How does a small protein grip a surface where greasy and charged side chains lie close together? Nonpolar groups gain from being covered, but a charge cut off from water needs a polar partner. The target, bacterial holo-[acyl-carrier-protein] synthase, poses this problem, with phenylalanines and a methionine among acidic and polar residues.

Target sequence: MMELYQGIDMVQVSKFRDVFRKHTNFASDIFTEKEREYCETRKDPHIHFAGRFAVKEAALKALGIGMSGSGIDHAFQEIETIPGASGKPLLGFSGWVEKISRKRGIRQITVSISHSGDYAVASVILVKENNV

Starting binder, a 75-residue minibinder: MSLAEYAKEHYGLDPFGSKEDRKAIKEAYKLYKKSGKKKTPKAFLTNLAWALVNDPDDDFDEDDFDDDLDEMLNQ

Computed backbone of the complex, before any changes:
Amino acid sequence: MMELYQGIDMVQVSKFRDVFRKHTNFASDIFTEKEREYCETRKDPHIHFAGRFAVKEAALKALGIGMSGSGIDHAFQEIETIPGASGKPLLGFSGWVEKISRKRGIRQITVSISHSGDYAVASVILVKENNV
Amino acid sequence: MSLAEYAKEHYGLDPFGSKEDRKAIKEAYKLYKKSGKKKTPKAFLTNLAWALVNDPDDDFDEDDFDDDLDEMLNQ
């Protein structure tokens, strides 16, 4: 039997851009080197960064991990959006987030990112398999 | 280094500065102190990064913040 866990998050791009620009360490704290390299090569990098921030929050929500939880230290960097074919995003977990995901029986991860107006939105679906 | 010093050095947020800076610091510390004793300064910085993007609570209390600041300076 399979169970689905979902998280959704929405990020205001203009506010995100202001935080990104005002705080020089923000990007390195939140995004992996690969995410930064990809986003910085895009026509409007802040839209892509905002979308990836929304993915990280949506993934944490889907896992039921709050910002006050233990292990939050590096959680944002442990949730990585990977560019796929034709720009379709893929989502990878590492470190503590990966360990939690495996312990909870998560077998598949899907992600979708959209942008409209001044907002980026991300949806994450985790597929848990109850039988090993 | 104290948590207050980390906020200032790492993100340029002044615990004696603007209300906006202090609101972000307050929210991050609120999240930080909810968990057990195994939290690190990196956990605080992660909470701070989150608070910068997400709106802090509008009912910011100056006296309550001063109590939190004393705690953060002793971390």

All structures and binding outcomes here are computed, not measured. Each round makes substitutions in the binder, starting from the running best and compared against it.

Round 1. What do L13S, in a loop, and V53Q, in helix 3, do to the starting design?

Result: The pair is predicted to impair binding greatly, and the variant cannot be placed reliably. The binder's L13 lies against target H23, while its V53 nestles among target F16, F26 and F53. A polar amide plausibly suits that aromatic cluster poorly, though serine also removes nonpolar surface. The starting design stays.

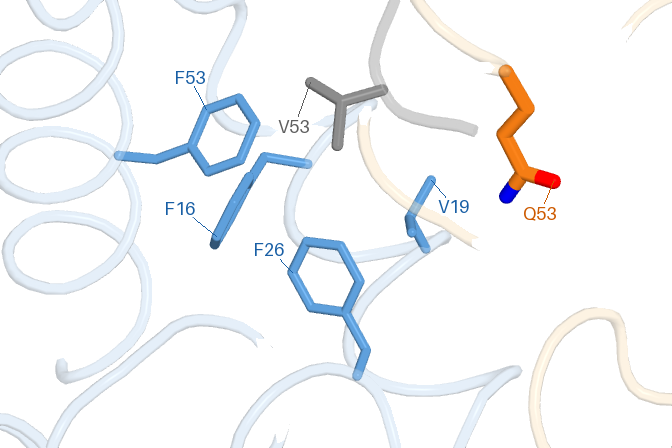
V53Q laid onto the earlier pose near target F16, V19, F26 and F53, with the old side chain gray, the new one orange and target residues blue. These views use one predicted model apiece and draw its polar contacts as dashes; a bond that most other predictions lack is treated as absent in the text.

Round 2. How does the design respond to L31K in helix 2 and N47D in helix 3?

Result: Computed binding goes down sharply, with no dependable model of the complex. The binder's L31 touches target M67, and its N47 hydrogen-bonds to that methionine's backbone. Both substitutions bring charge to a greasy neighbor, and aspartate cannot donate a hydrogen bond as asparagine can. Either could be costly, and neither is kept.

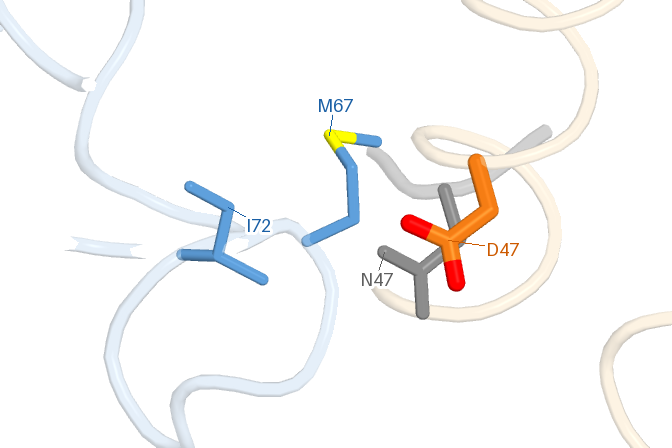
N47D beside target M67 and I72.

Round 3. What follows from L13V, K34R, S35A and A49G?

Result: The variant is predicted to bind far worse and is dropped, its position uncertain. The binder's A49 rests on target F26 and I30; glycine removes that methyl group and tends to loosen a helix. Valine also shortens the binder's reach toward target H23, while K34R and S35A alter residues beside target S68, so the cause is unresolved.

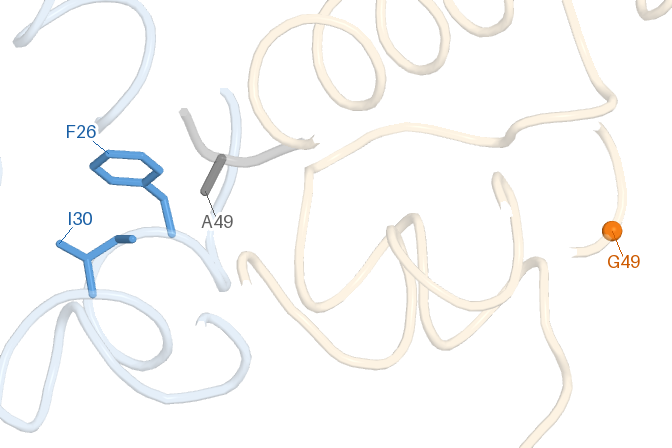
A49G laid onto the earlier pose near target F26 and I30.

Round 4. What is the effect of L31F with the loop substitutions K39T and N54R?

Result: The set is predicted to destabilize the complex severely, leaving no trustworthy arrangement. In the running best, which stands, K39 hydrogen-bonds to the backbone of target S68, and N54 to target E57. Threonine may be too short to replace lysine. Arginine could pair with the glutamate, but target K15 and K61 are nearby, and phenylalanine may crowd target M67.

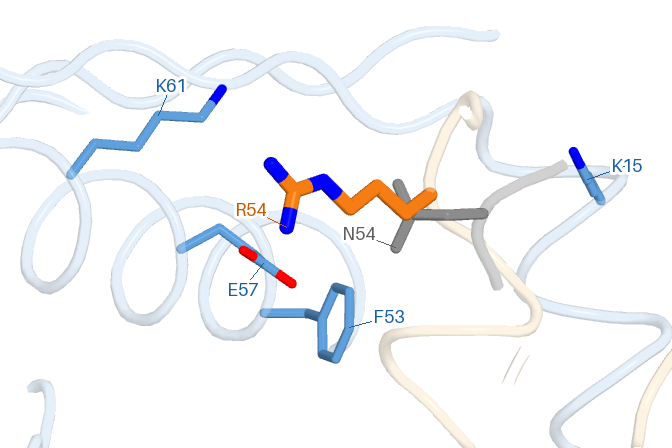
N54R with target K15, F53, E57 and K61.

Round 5. How do H10F, T46I, N47Y and A49F fare together?

Result: The modelled interaction gets much weaker, and the variant, which cannot be confidently positioned, is discarded. Phenylalanine cannot reproduce the side-chain hydrogen bond from binder H10 to target D29. New rings at binder positions 47 and 49 may crowd target M67, F26 and I30, and isoleucine removes the hydroxyl of binder T46 near target D73. These effects cannot be separated.

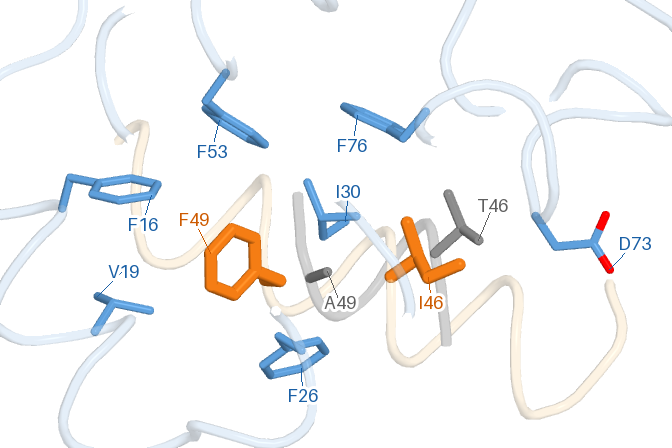
T46I and A49F among target F16, V19, F26, I30, F53, D73 and F76.

Round 6. What happens with L31Q, T46K, W50N and D55E?

Result: These are predicted to impair binding heavily, and no reliable complex emerges. The binder's W50 hydrogen-bonds to target E57 while its rings cover target M67 and F76, a double role too large for asparagine. Glutamine and lysine add polarity beside those same nonpolar residues. Glutamate retains the charge with which binder D55 pairs with target K15. None is kept.

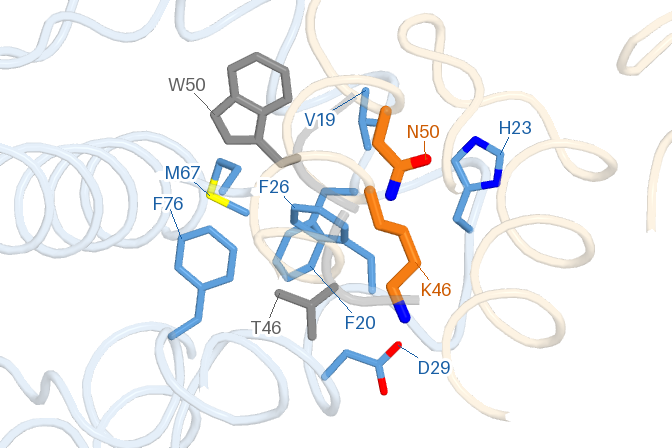
T46K and W50N laid onto the earlier pose, with target residues including F26, D29, M67 and F76.

Round 7. What do S35A and N47L do?

Result: Computed binding is essentially unchanged, so the starting design remains the running best. Binder L47 trades asparagine's hydrogen bond for nonpolar contact with target M67, and A35 only grazes target S68, as serine did. Binder K34 and K39 lose their contacts with target S68, and T40 its hydrogen bond to target D73. Gains and losses may cancel.

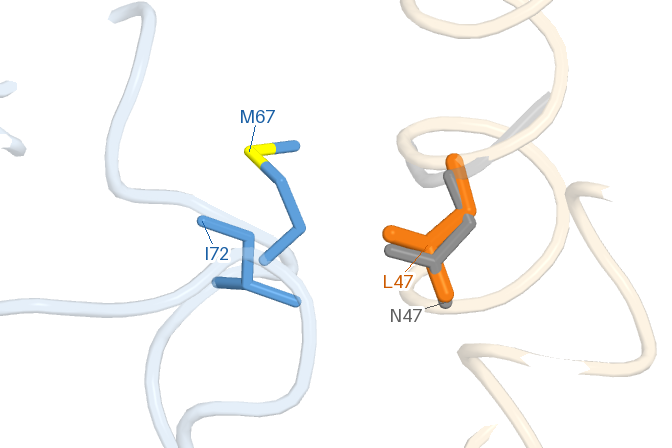
N47L beside target M67 and I72.

Round 8. What if S35A and N47L are joined by F16Y and A43K?

Result: This variant is predicted to bind better and becomes the running best, carrying all four forward. Binder A43 hardly reaches the target, whereas K43 lies along target I72 and D73 and hydrogen-bonds to the backbone of target S70. Lysine's long carbon chain and charged tip suit such a mixed surface. Binder T46 also settles against target D73, while the contacts lost in round 7 are again absent.

Comparison with that round points to A43K, F16Y or both. Lysine is the likelier contributor, since binder position 16 makes no lasting target contact with either ring.

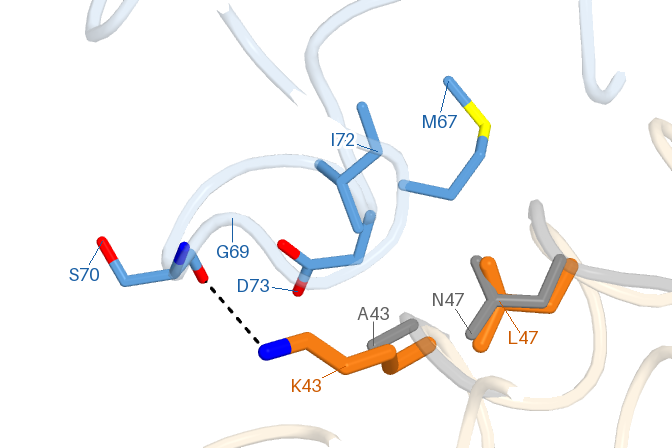
A43K and N47L with target M67, G69, S70, I72 and D73.

Round 9. How does this design take L13R, K34G, L52K and V53M?

Result: The modelled interaction becomes far weaker, with no credible placement, and the running best holds. Binder L52 covers target V19 and H23, so lysine brings charge to a largely nonpolar contact, as arginine may at binder position 13. Methionine is greasy but longer than valine, and may not fit the target's phenylalanine cluster. Glycine could also loosen helix 2.

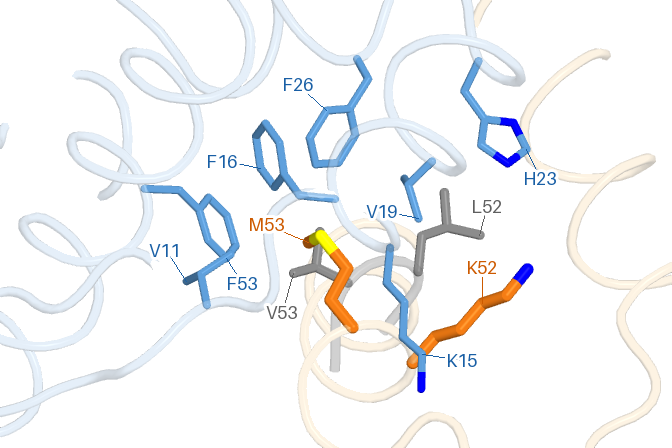
V53M and L52K with target residues including F16, V19, H23, F26 and F53.

Round 10. What comes of Y11E, D21N and L31D?

Result: Computed binding falls steeply, the binding geometry is unresolved, and the set is dropped. Binder Y11 lies against target H23, N25 and F26 and hydrogen-bonds to target D29. Glutamate removes the ring and may repel that aspartate. D21N also gives up a salt bridge to target K22, and L31D puts charge beside target M67.

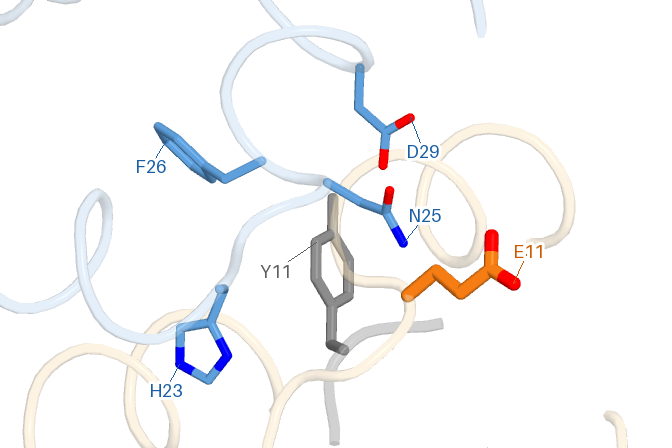
Y11E laid onto the earlier pose near target H23, N25, F26 and D29.

Round 11. What is the outcome of L13F, D21L, K42R and L52K?

Result: Together they are predicted to destabilize the complex greatly and are not kept; the variant's placement is unreliable. L52K again brings charge toward target V19, and D21L forfeits the salt bridge to target K22. K42R preserves charge but adds bulk beside target H74, and L13F adds bulk by target H23. The recurrence of L52K makes it a suspect without isolating it.

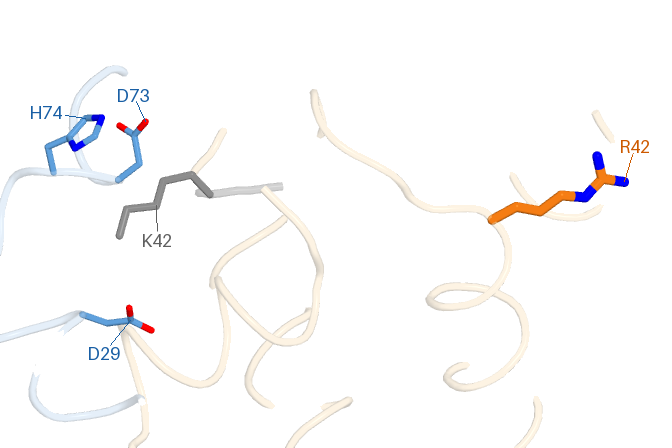
K42R laid onto the earlier pose near target D29, D73 and H74.

Round 12. What do Y11F, L13F, L31P and D55S bring?

Result: The variant is predicted to bind much worse and is set aside, with no settled position on the target. Y11F retains the ring but loses the hydroxyl able to bond to target D29. Proline may distort helix 2 where it meets target M67. L13F changes the contact with target H23, and serine cannot form the salt bridge to target K15. Their individual costs are unknown.

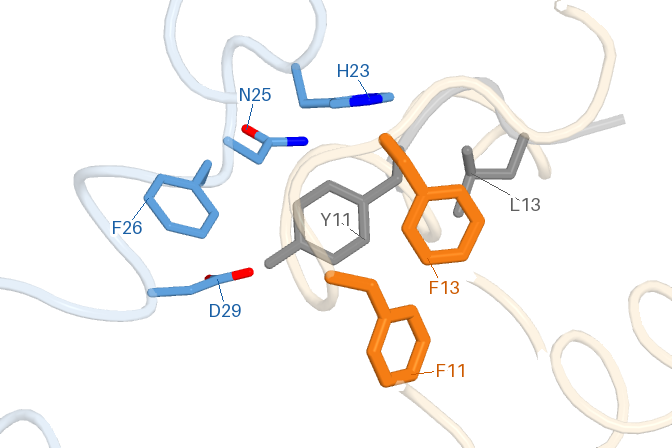
Y11F and L13F laid onto the earlier pose near target H23, N25, F26 and D29.

Round 13. How do H10D, W50F and V53L affect the complex?

Result: The modelled interaction weakens drastically, yielding no dependable structure, and the running best stays. H10D sets a negative charge against target D29, and W50F removes the ring NH that can bond to target E57. Leucine is nonpolar like valine, but larger and differently branched, so shape may matter among the target's phenylalanines.

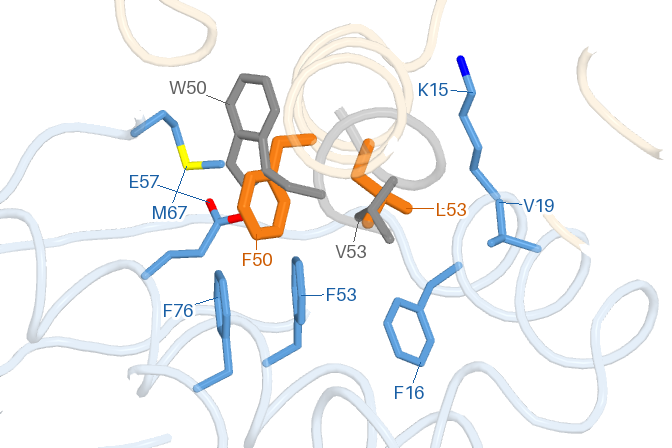
V53L and W50F with target residues including F16, F53, E57, M67 and F76.

Round 14. What happens with A24V, T46I and D67E?

Result: The trio is predicted to improve binding and enters the running best. Binder T46 hydrogen-bonds to the backbone of target D73 and touches target D73 and F76. I46 gives up the bond, retains the other contacts and reaches target D29, so fuller packing may repay the loss. Binder positions 24 and 67 have no steady target contact before or after, but could contribute through the fold.

T46I also appears in round 5, among different companions, which shows why a group's outcome cannot be assigned to each member.

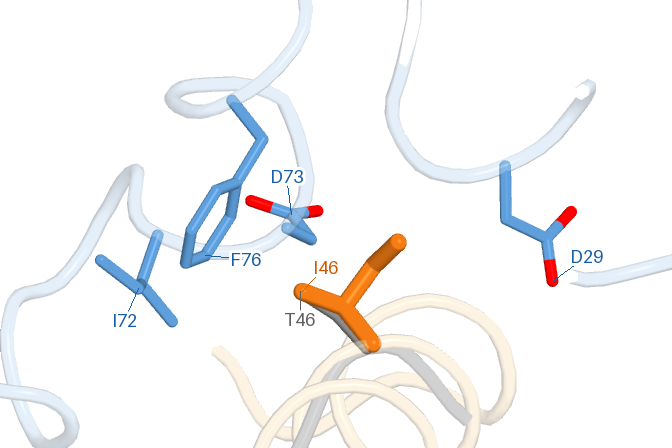
T46I with target D29, I72, D73 and F76.

Round 15. What do K42S and L47S, both in helix 3, do?

Result: Computed binding goes down a long way, and neither is kept. Binder S42 still touches target D73 and adds a hydrogen bond to it, while binder K43 gains one to the backbone of target M67. However, binder S47 scarcely reaches the methionine that leucine covers, and binder H10 and I46 no longer nestle against target D29. The new bonds apparently cannot offset the lost packing and the lost positive charge near target acids.

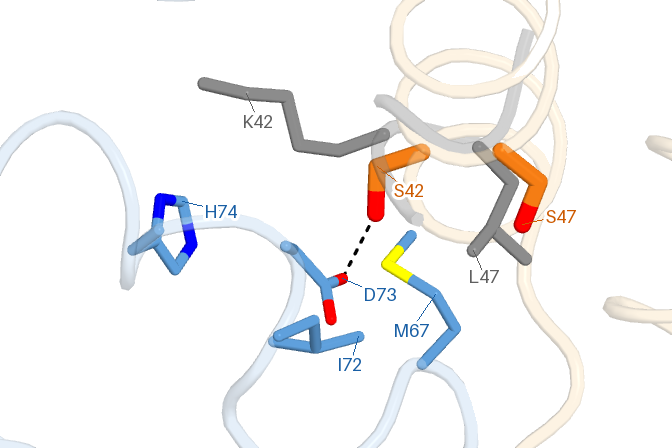
K42S and L47S with target M67, I72, D73 and H74.

Round 16. What follows from D55P, in the loop after helix 3, and D70E, in helix 4?

Result: The pair is predicted to stabilize the complex and is carried into the running best. Binder D55 gives up its salt bridge to target K15, and neither P55 nor E70 makes a lasting target contact. The contacts do not explain the gain. Proline might stiffen the loop, or glutamate favor the helix, but both ideas are conjecture.

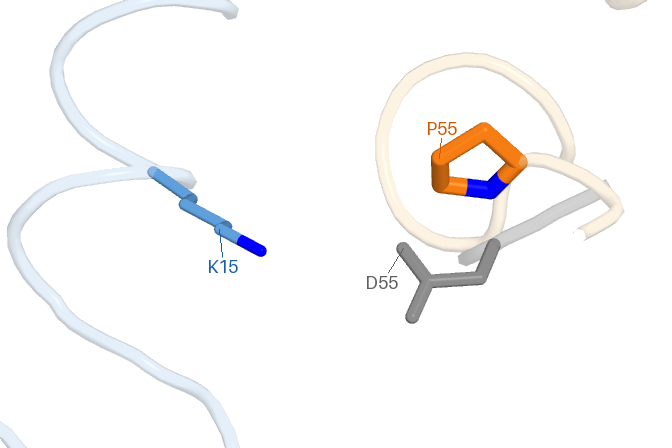
D55P near target K15.

Round 17. How do L31M, K42L, A49L and V53K fare?

Result: They are predicted to impair binding severely, with no reliable model of the complex, and are discarded. V53K directs a charge toward target F16, F26 and F53, and A49L may overfill the space by target F26 and I30. K42L removes a positive charge beside target D73, while L31M reshapes the contact with target M67. Any of them could contribute.

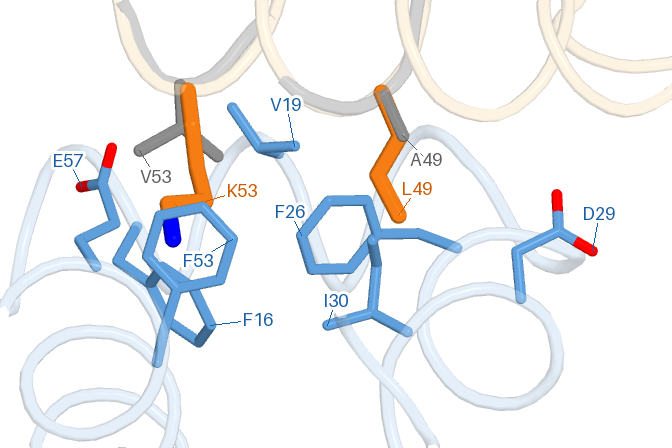
V53K and A49L laid onto the earlier pose, with target residues including F16, F26, I30 and F53.

The overall best is the round 16 design, carrying F16Y, A24V, S35A, A43K, T46I, N47L, D55P, D67E and D70E. It is predicted to bind far better than the start, with a confidently modelled interface.

Final sequence: MSLAEYAKEHYGLDPYGSKEDRKVIKEAYKLYKKAGKKKTPKKFLILLAWALVNPPDDDFDEDDFDEDLEEMLNQ

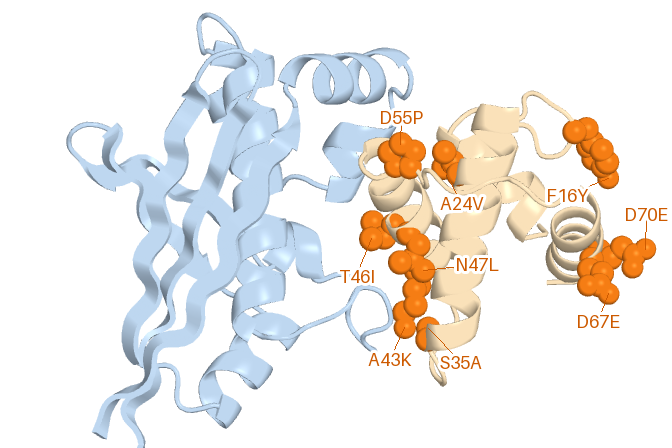
The final complex, with the target pale blue, the binder pale orange and side chains that differ from the start as orange spheres.

What does this target want from a binder? The predictions favor a closely fitted, mostly nonpolar face on helix 3: small A49 against target F26 and I30, compact V53 among the target's phenylalanines, L52 over target V19 and H23, and I46 by target F76. Binder L31 and L47 cover target M67, as does W50, which also hydrogen-bonds to target E57.

Around this core, the predictions favor hydrogen-bond donors at binder H10 and Y11 for target D29, and long, positive side chains at binder K42 and K43 beside target D73. The salt bridge to target K15 appears dispensable. They argue against charge on the nonpolar patches, acids facing target D29, resizing binder positions 49 and 53, and trading packing for hydrogen bonds from short side chains. Because every substitution is tested in company, these preferences remain inferences.